Researcher: The target is the molybdopterin synthase sulfur carrier subunit from Planctomycetota: MEVQVRLFAGFREGRFNRRAVEVPDGSCLGDLFEQLDLPKGRATIRMVNGRHAELDCPLAADDVVAIFPAIAGG

The starting nanobody is: QVQLVESGGRLVQTGGSLRLSCAASGDTSSIKLVGWFRQAPGKEREFVAAIEWSDGITYYADSVAGRFTISRDNAKNTVALQMNSLKPEDTAIYYCAADTKYDRGRLFGYWGQGTQVTVSS

Here is the predicted structure of the unmutated complex.
Amino acid sequence: MEVQVRLFAGFREGRFNRRAVEVPDGSCLGDLFEQLDLPKGRATIRMVNGRHAELDCPLAADDVVAIFPAIAGG
Amino acid sequence: QVQLVESGGRLVQTGGSLRLSCAASGDTSSIKLVGWFRQAPGKEREFVAAIEWSDGITYYADSVAGRFTISRDNAKNTVALQMNSLKPEDTAIYYCAADTKYDRGRLFGYWGQGTQVTVSS
Repeated sequence: MEVQVRLFAGFREGRFNRRAVEVPDGSCLGDLFEQLDLPKGRATIRMVNGRHAELDCPLAADDVVAIFPAIAGG
Repeated sequence: QVQLVESGGRLVQTGGSLRLSCAASGDTSSIKLVGWFRQAPGKEREFVAAIEWSDGITYYADSVAGRFTISRDNAKNTVALQMNSLKPEDTAIYYCAADTKYDRGRLFGYWGQGTQVTVSS
């Protein structure tokens, strides 16, 4: 399945700004992070369809995933 | 370079509404995302809301979802934060921040000076 990924600030460095990303059916947000080598710490804001999501959040086709920095590390 | 100037912060009563504005100037074509952050006394600065510059997709912290609305003004280069159903917990300095296509750091690259919002009981 494909999800729509948006990376901001340093998260796009060595990656991309925007891309449809193919993930296995049944993937969660954490699986996407591993596939893209994204950091999982408190310095990272994770959004799925405009709202905060935990790394165990299941993904669905055409989900919008946005990753941007937190100011104070979390 | 991008410059951001916030306005609209003031004292309001619990249950009231307030609209903040963030005016962007300079190399505004480079902007990818504009966000609002806030810092209450004795607390860390926290994310409030963000909007993508080009297509207007919005993002909200759980604490403000359903009460706050971020929008891009059609008068261009201005982002607004409409705050409804205000609570004393919303008292903070509100900062506008921008991420541009040139930013590579772990923080948003550009910040305003902040505007004080105080919600009284």

Modeller: Every structure here, and every gain, loss or unchanged result, is computed rather than measured.

Researcher: Numbering each chain sequentially, the first trial gives the binder isoleucine in place of Lys32 and tryptophan in place of Glu52. Both original residues touch target Phe8, and Glu52 forms salt bridges with target Arg6 and Arg18.

Modeller: The variant is far less likely to bind, by the model, and has no reliable placement on the target. Losing an acid beside two arginines is a plausible cause, but the swaps are not separated.

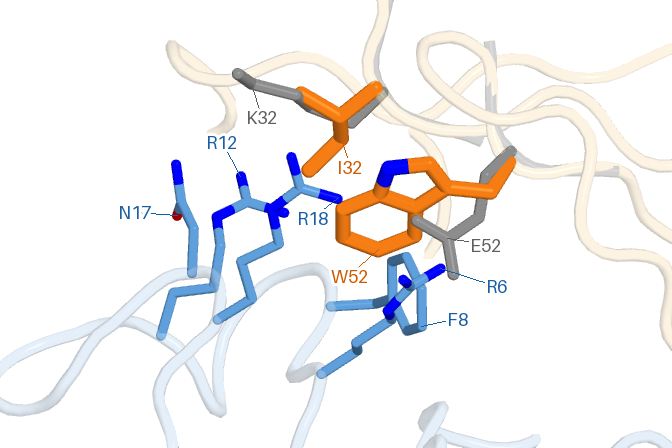
Isoleucine replaces Lys32 and tryptophan replaces Glu52 near target Arg6, Phe8 and Arg18, with old side chains gray, new ones orange and target residues blue. Throughout, dashed lines are the polar contacts of just the one model drawn; the discussion ignores those that don't recur across predictions.

Researcher: What about isoleucine in place of Leu33, which rests against target Phe8 and Phe68 from CDR1?

Modeller: It ranks worse than the baseline, still the starting design. Ile33 keeps Phe8 but loses Phe68, and binder Asp99 also loses Phe8. Branching closer to the backbone probably makes it harder to span both rings.

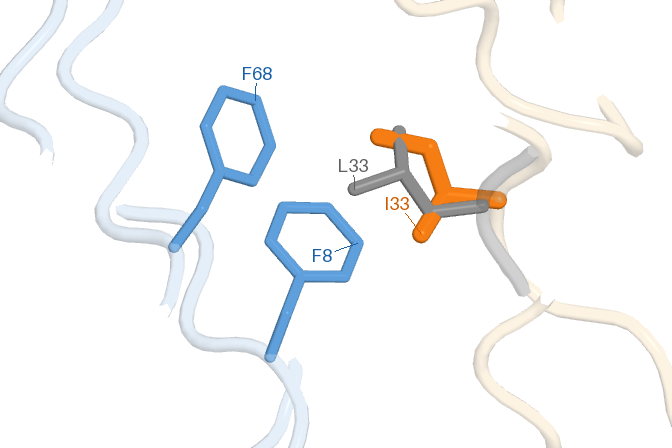
Isoleucine replaces Leu33 beside target Phe8 and Phe68.

Researcher: In CDR2, Tyr59 lies across target Met47, Gly50, Ala66 and Phe68. How does isoleucine fare in its place?

Modeller: The modelled interaction gets much weaker, and no dependable complex emerges. A short, branched side chain may be unable to cover this mostly nonpolar patch as tyrosine does.

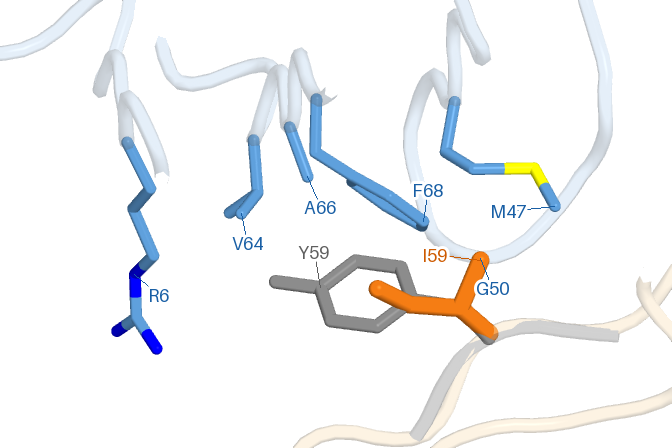
Isoleucine replaces Tyr59 near target Met47, Gly50, Ala66 and Phe68.

Researcher: CDR3 takes asparagine in place of Asp99 and valine in place of Leu107. On the target, Asp99 touches Phe8 and Ala9, hydrogen-bonds to the Ala9 backbone and pairs with Arg12. Leu107 grazes target Ala9 and Pro69 through Ile71.

Modeller: The pair is computed to be strongly unfavorable, leaving the binder's position uncertain. Asparagine keeps aspartate's shape without the charge that attracts Arg12, which may matter, though valine could contribute.

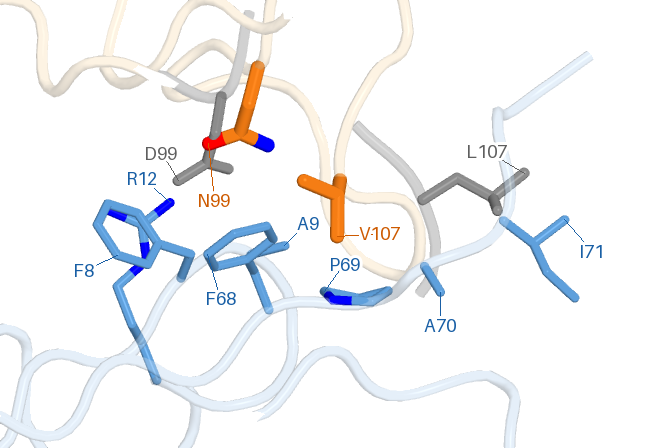
Asparagine replaces Asp99 and valine replaces Leu107 near target Ala9, Arg12 and Pro69.

Researcher: Next come phenylalanine in place of Asp103 and tryptophan in place of Arg104. The Asp103 backbone hydrogen-bonds to target Arg12, while Arg104 sits near that like charge and forms a salt bridge with target Glu13.

Modeller: This ranks worse. The backbone bond survives and Trp104 lies against Arg12 and Glu13, but the salt bridge goes, and binder Lys32 and Asp99 lose their packing with target Phe8. Two bulky rings may suit this charged surface poorly.

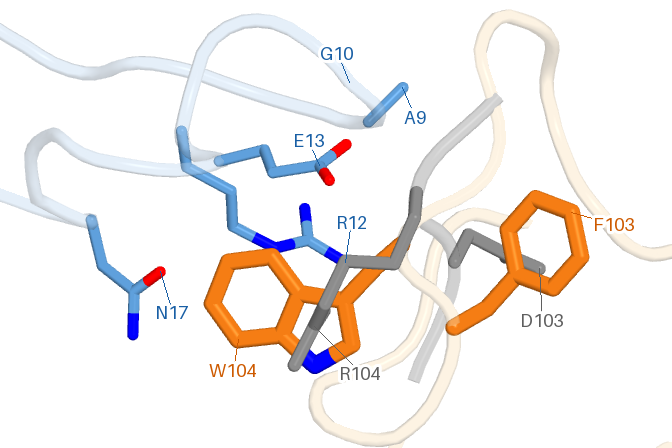
Phenylalanine replaces Asp103 and tryptophan replaces Arg104 near target Arg12 and Glu13.

Researcher: And glycine in place of Glu52, with tyrosine in place of Asp55? Both acids pair with target Arg6 and Arg18.

Modeller: By the model, binding becomes much less likely. There is no trustworthy structure to inspect, but the arginines presumably need acidic partners in CDR2. Glycine could also loosen the loop.

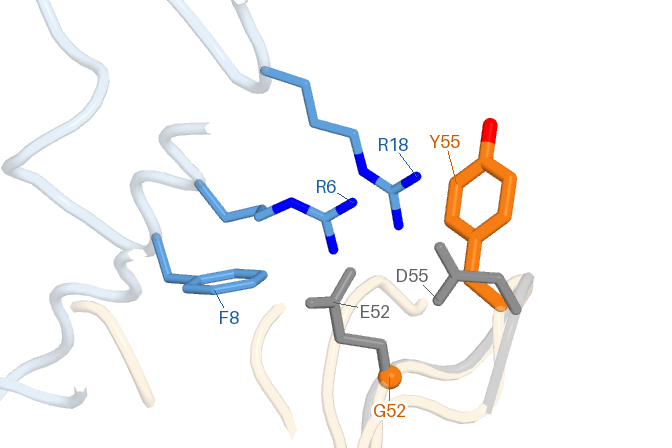
Glycine replaces Glu52 and tyrosine replaces Asp55, overlaid on the earlier design's pose near target Arg6, Phe8 and Arg18.

Researcher: What does histidine in place of Tyr59 do at the patch around target Met47 and Phe68?

Modeller: It ranks far worse, with no convincing docked arrangement. Histidine is aromatic but smaller and more polar, so a ring alone seems insufficient.

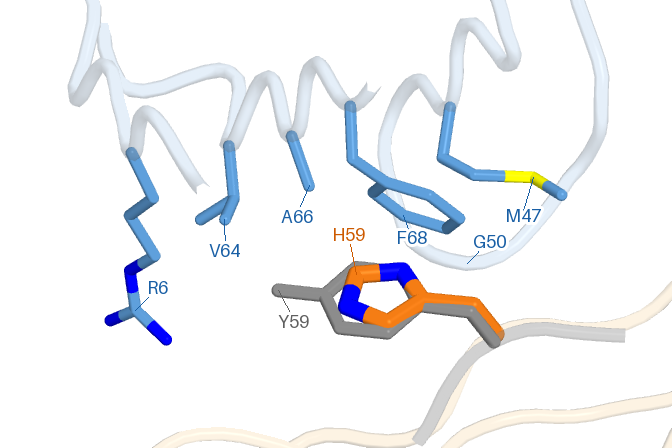
Histidine replaces Tyr59 near target Met47, Ala66 and Phe68.

Researcher: Now tyrosine goes in place of Leu107, which only brushes target Ala9 and Pro69 through Ile71.

Modeller: The modelled interaction gets stronger, and this becomes the baseline. Tyr107 settles against target Ala72 and Gly73, while binder Lys32 gains contact with target Asn17. A longer side chain may fit better alongside the target's tail, where small residues leave the backbone accessible.

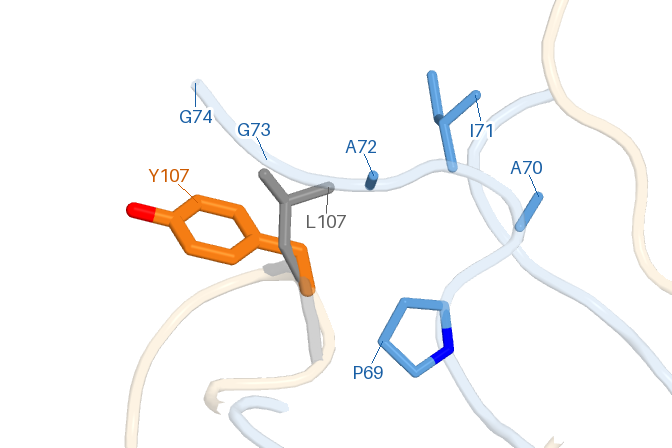
Tyrosine replaces Leu107 beside target Pro69 through Gly74.

Researcher: What of phenylalanine in place of Ile57 and threonine in place of Arg106? Ile57 skims target Arg6, and Arg106 skims target Pro69.

Modeller: Together they rank better, and both carry forward. Phe57 packs against target Arg6, Asn49 and Val64, while Thr106 remains marginal. Binder Glu52 adds packing with Arg6, binder Arg45 shifts from target Ala72 to Ile71, and the recent Asn17 contact disappears. The ring's wider coverage is a plausible explanation, but shedding a positive charge could also help.

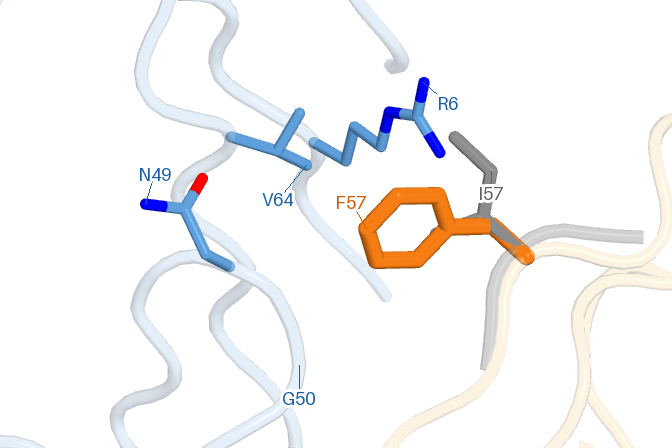
Phenylalanine replaces Ile57 near target Arg6, Asn49 and Val64.

Researcher: Then aspartate goes in place of Lys32, which touches target Phe8, and phenylalanine in place of Ser54, which hydrogen-bonds to target Arg18.

Modeller: The combination is computed to be favorable and joins the baseline. Asp32 keeps Phe8, hydrogen-bonds to target Asn17 and forms a salt bridge with Arg18. Phe54 finds no lasting partner. An acid probably suits these arginine-rich surroundings better than lysine, although neither swap is tested alone.

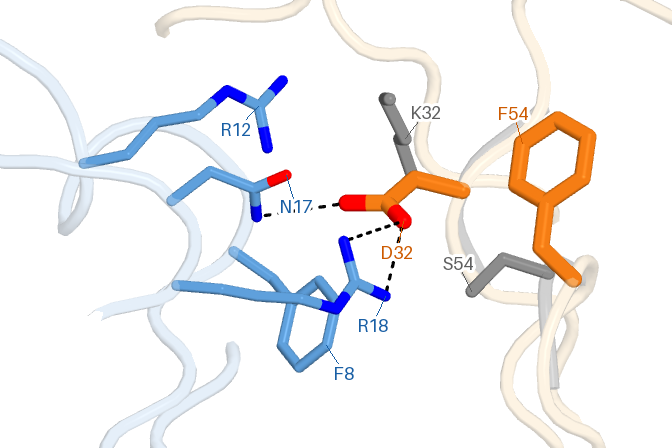
Aspartate replaces Lys32 and phenylalanine replaces Ser54 near target Phe8, Asn17 and Arg18.

Researcher: How about glutamate in place of Lys101, which scarcely reaches target Arg12?

Modeller: The ranking is essentially unchanged, so Lys101 stays. Glu101 only grazes target Arg12 and Asn17. Binder Asp32 trades its bonds to target Asn17 and Arg18 for a salt bridge with Arg12, which binder Arg104 also approaches despite their like charges. These changes may cancel out.

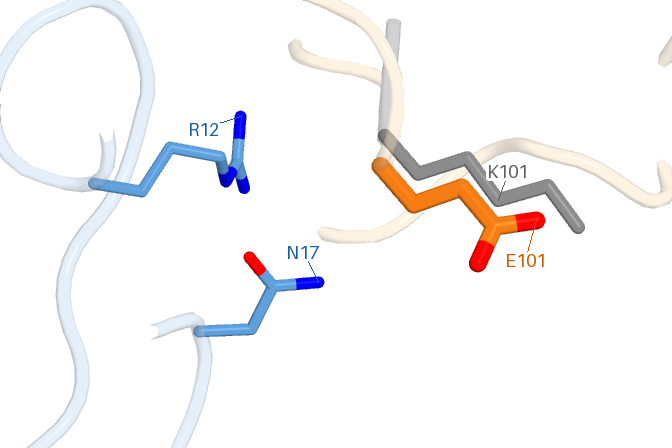
Glutamate replaces Lys101 near target Arg12 and Asn17.

Researcher: The next trial has glutamate in place of Tyr59, on the target's Met47 patch, and alanine in place of Gly105, whose backbone hydrogen-bonds to that of target Gly10.

Modeller: The modelled interaction weakens sharply, and the complex cannot be placed with confidence. A charge on that nonpolar patch is probably costly. Alanine might also strain CDR3, but its share is unknown.

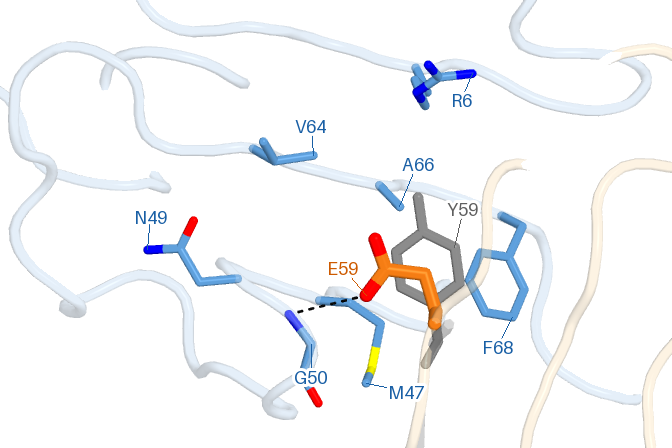
Glutamate replaces Tyr59 near target Met47, Ala66 and Phe68.

Researcher: And phenylalanine in place of Tyr102, which has only glancing contact with target Arg12?

Modeller: It is about as likely to bind as the baseline, by the model, and is not kept. Phe102 stays just as peripheral, suggesting that the hydroxyl adds little.

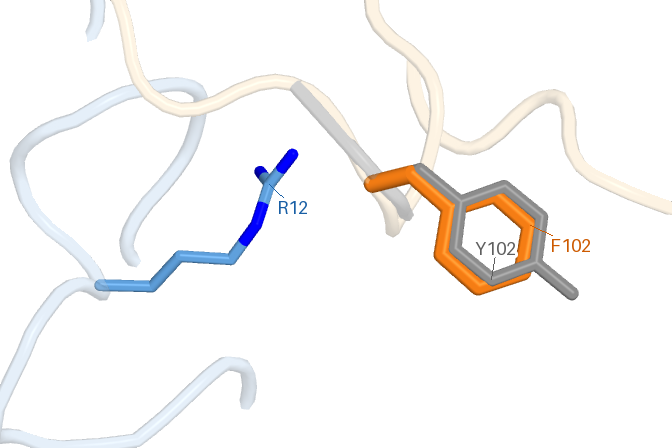
Phenylalanine replaces Tyr102 beside target Arg12.

Researcher: What about aspartate in place of Lys101, at the edge of target Arg12, and methionine in place of Tyr107, now resting on target Gly73?

Modeller: The pair is computed to be roughly neutral, so the baseline holds. Asp101 brushes target Arg12 and Asn17, and binder Asp32 and Arg104 rearrange as they do with Glu101. Met107 only skims target Ala9, Pro69 and Ile71. The Gly73 contact thus seems dispensable here, though one swap could be offsetting the other.

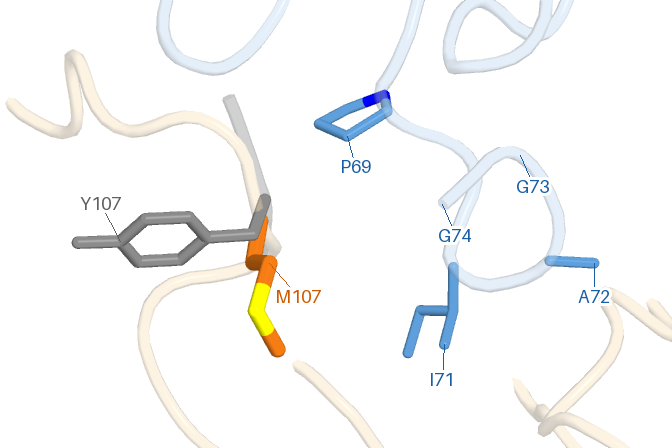
Methionine replaces Tyr107 near target Pro69, Ile71 and Gly73.

Researcher: How does leucine in place of Tyr59 fare against target Met47, Gly50, Ala66 and Phe68?

Modeller: It ranks far worse, even though Leu59 touches the same residues. Elsewhere, binder Asp32 loses target Asn17 and gains Arg12, binder Arg104 nears that arginine, and binder Phe57 reaches Gly50. These contacts don't explain so large a drop. Tyrosine's flat shape or its hydroxyl may be what counts.

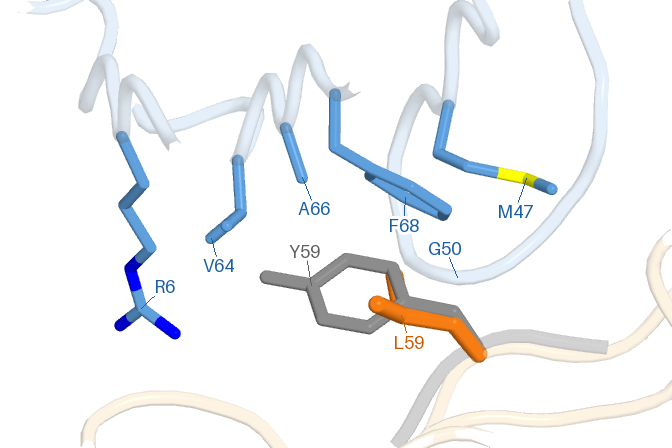
Leucine replaces Tyr59 near target Met47, Gly50, Ala66 and Phe68.

Researcher: Next are tyrosine in place of Thr100, whose backbone bonds to target Arg12, and leucine in place of Tyr107, against target Gly73.

Modeller: The model makes this variant less likely to bind. Tyr100 keeps the backbone bond and Leu107 meets target Pro69, Ile71 and Gly73, but binder Asp99 loses target Phe8. The result agrees with the earlier preference for tyrosine over leucine at 107, though Tyr100 may also disturb the loop.

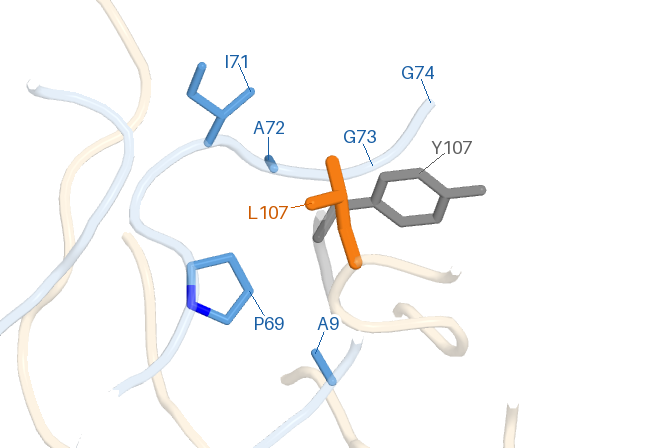
Leucine replaces Tyr107 near target Pro69, Ile71 and Gly73.

Researcher: What happens with threonine in place of Asp99 and glycine in place of Asp103? Asp99 engages target Phe8, Ala9 and Arg12, and the Asp103 backbone also bonds to Arg12.

Modeller: The modelled interaction gets weaker. Thr99 hardly reaches Ala9, and Gly103 only grazes target Ala9 and Gly10. Binder Thr100 loses its bond to Arg12 too, while binder Asp32 turns to that arginine from target Asn17 and Arg18. Together the swaps appear to undo CDR3's hold on Arg12.

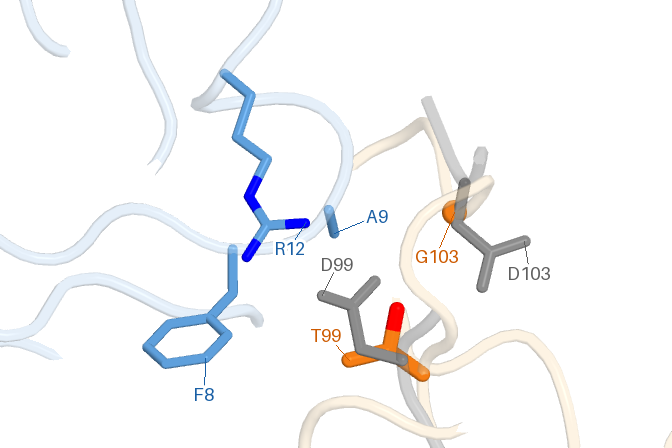
Threonine replaces Asp99 and glycine replaces Asp103 near target Phe8, Ala9 and Arg12.

Researcher: And aspartate in place of Tyr102, which brushes target Arg12, with phenylalanine in place of Tyr107, on target Gly73?

Modeller: That is computed to be unfavorable. Asp102 makes no persistent contact, and Phe107 leaves Gly73, merely skimming target Ala9, Pro69 and Ile71. The cost could come from losing the ring at 102, the hydroxyl at 107, or both.

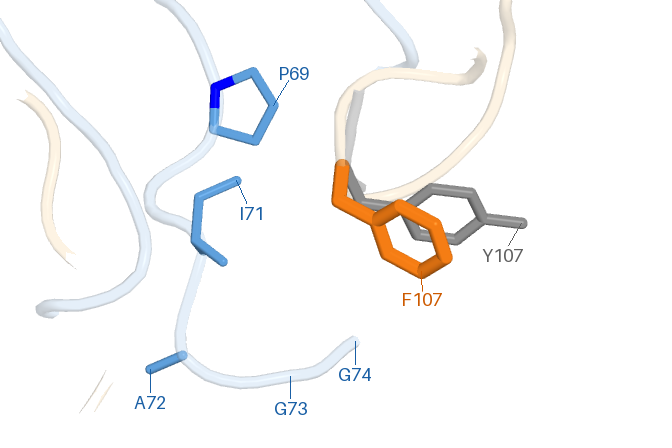
Phenylalanine replaces Tyr107 near target Pro69, Ile71 and Gly73.

Researcher: Which design is best overall?

Modeller: The one carrying Asp32, Phe54, Phe57, Thr106 and Tyr107. It ranks far better than the start, with a confidently predicted interface: QVQLVESGGRLVQTGGSLRLSCAASGDTSSIDLVGWFRQAPGKEREFVAAIEWFDGFTYYADSVAGRFTISRDNAKNTVALQMNSLKPEDTAIYYCAADTKYDRGTYFGYWGQGTQVTVSS

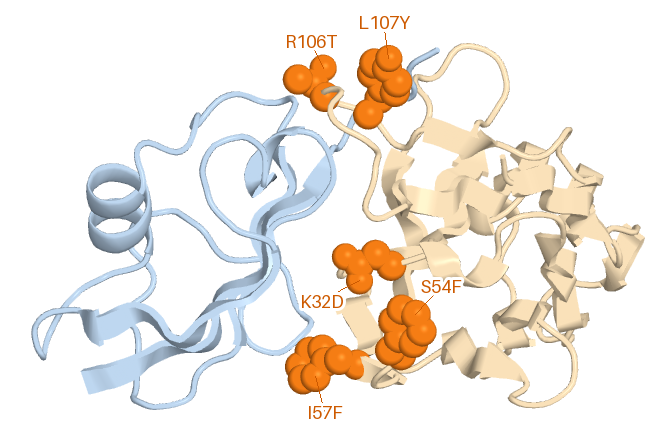
The final complex shows the target in pale blue and the binder in pale orange, with side chains that differ from the start as orange spheres.

Researcher: What does this target want from a binder?

Modeller: The predictions favor a closely fitted nonpolar center. Binder Tyr59 covers the target's Met47 and Phe68 patch, and binder Leu33 spans target Phe8 and Phe68. Binder Phe47 and Phe108 add packing there, though no trial tests them.

Around that center, they favor acids facing the target's arginines: binder Glu52 and Asp55 toward Arg6, Glu52 and Asp32 toward Arg18, and Asp99, with the CDR3 backbone, toward Arg12. That evidence comes from paired swaps, as does the support for a ring at binder position 57. Beside the target's tail, tyrosine at 107 outranks leucine.

The predictions argue against replacing Tyr59 with smaller or charged residues, putting isoleucine at 33, removing the paired acids, or placing bulky rings at both 103 and 104. An acid at peripheral position 101 brings no computed gain, so charge seems most useful where it can reach a specific partner.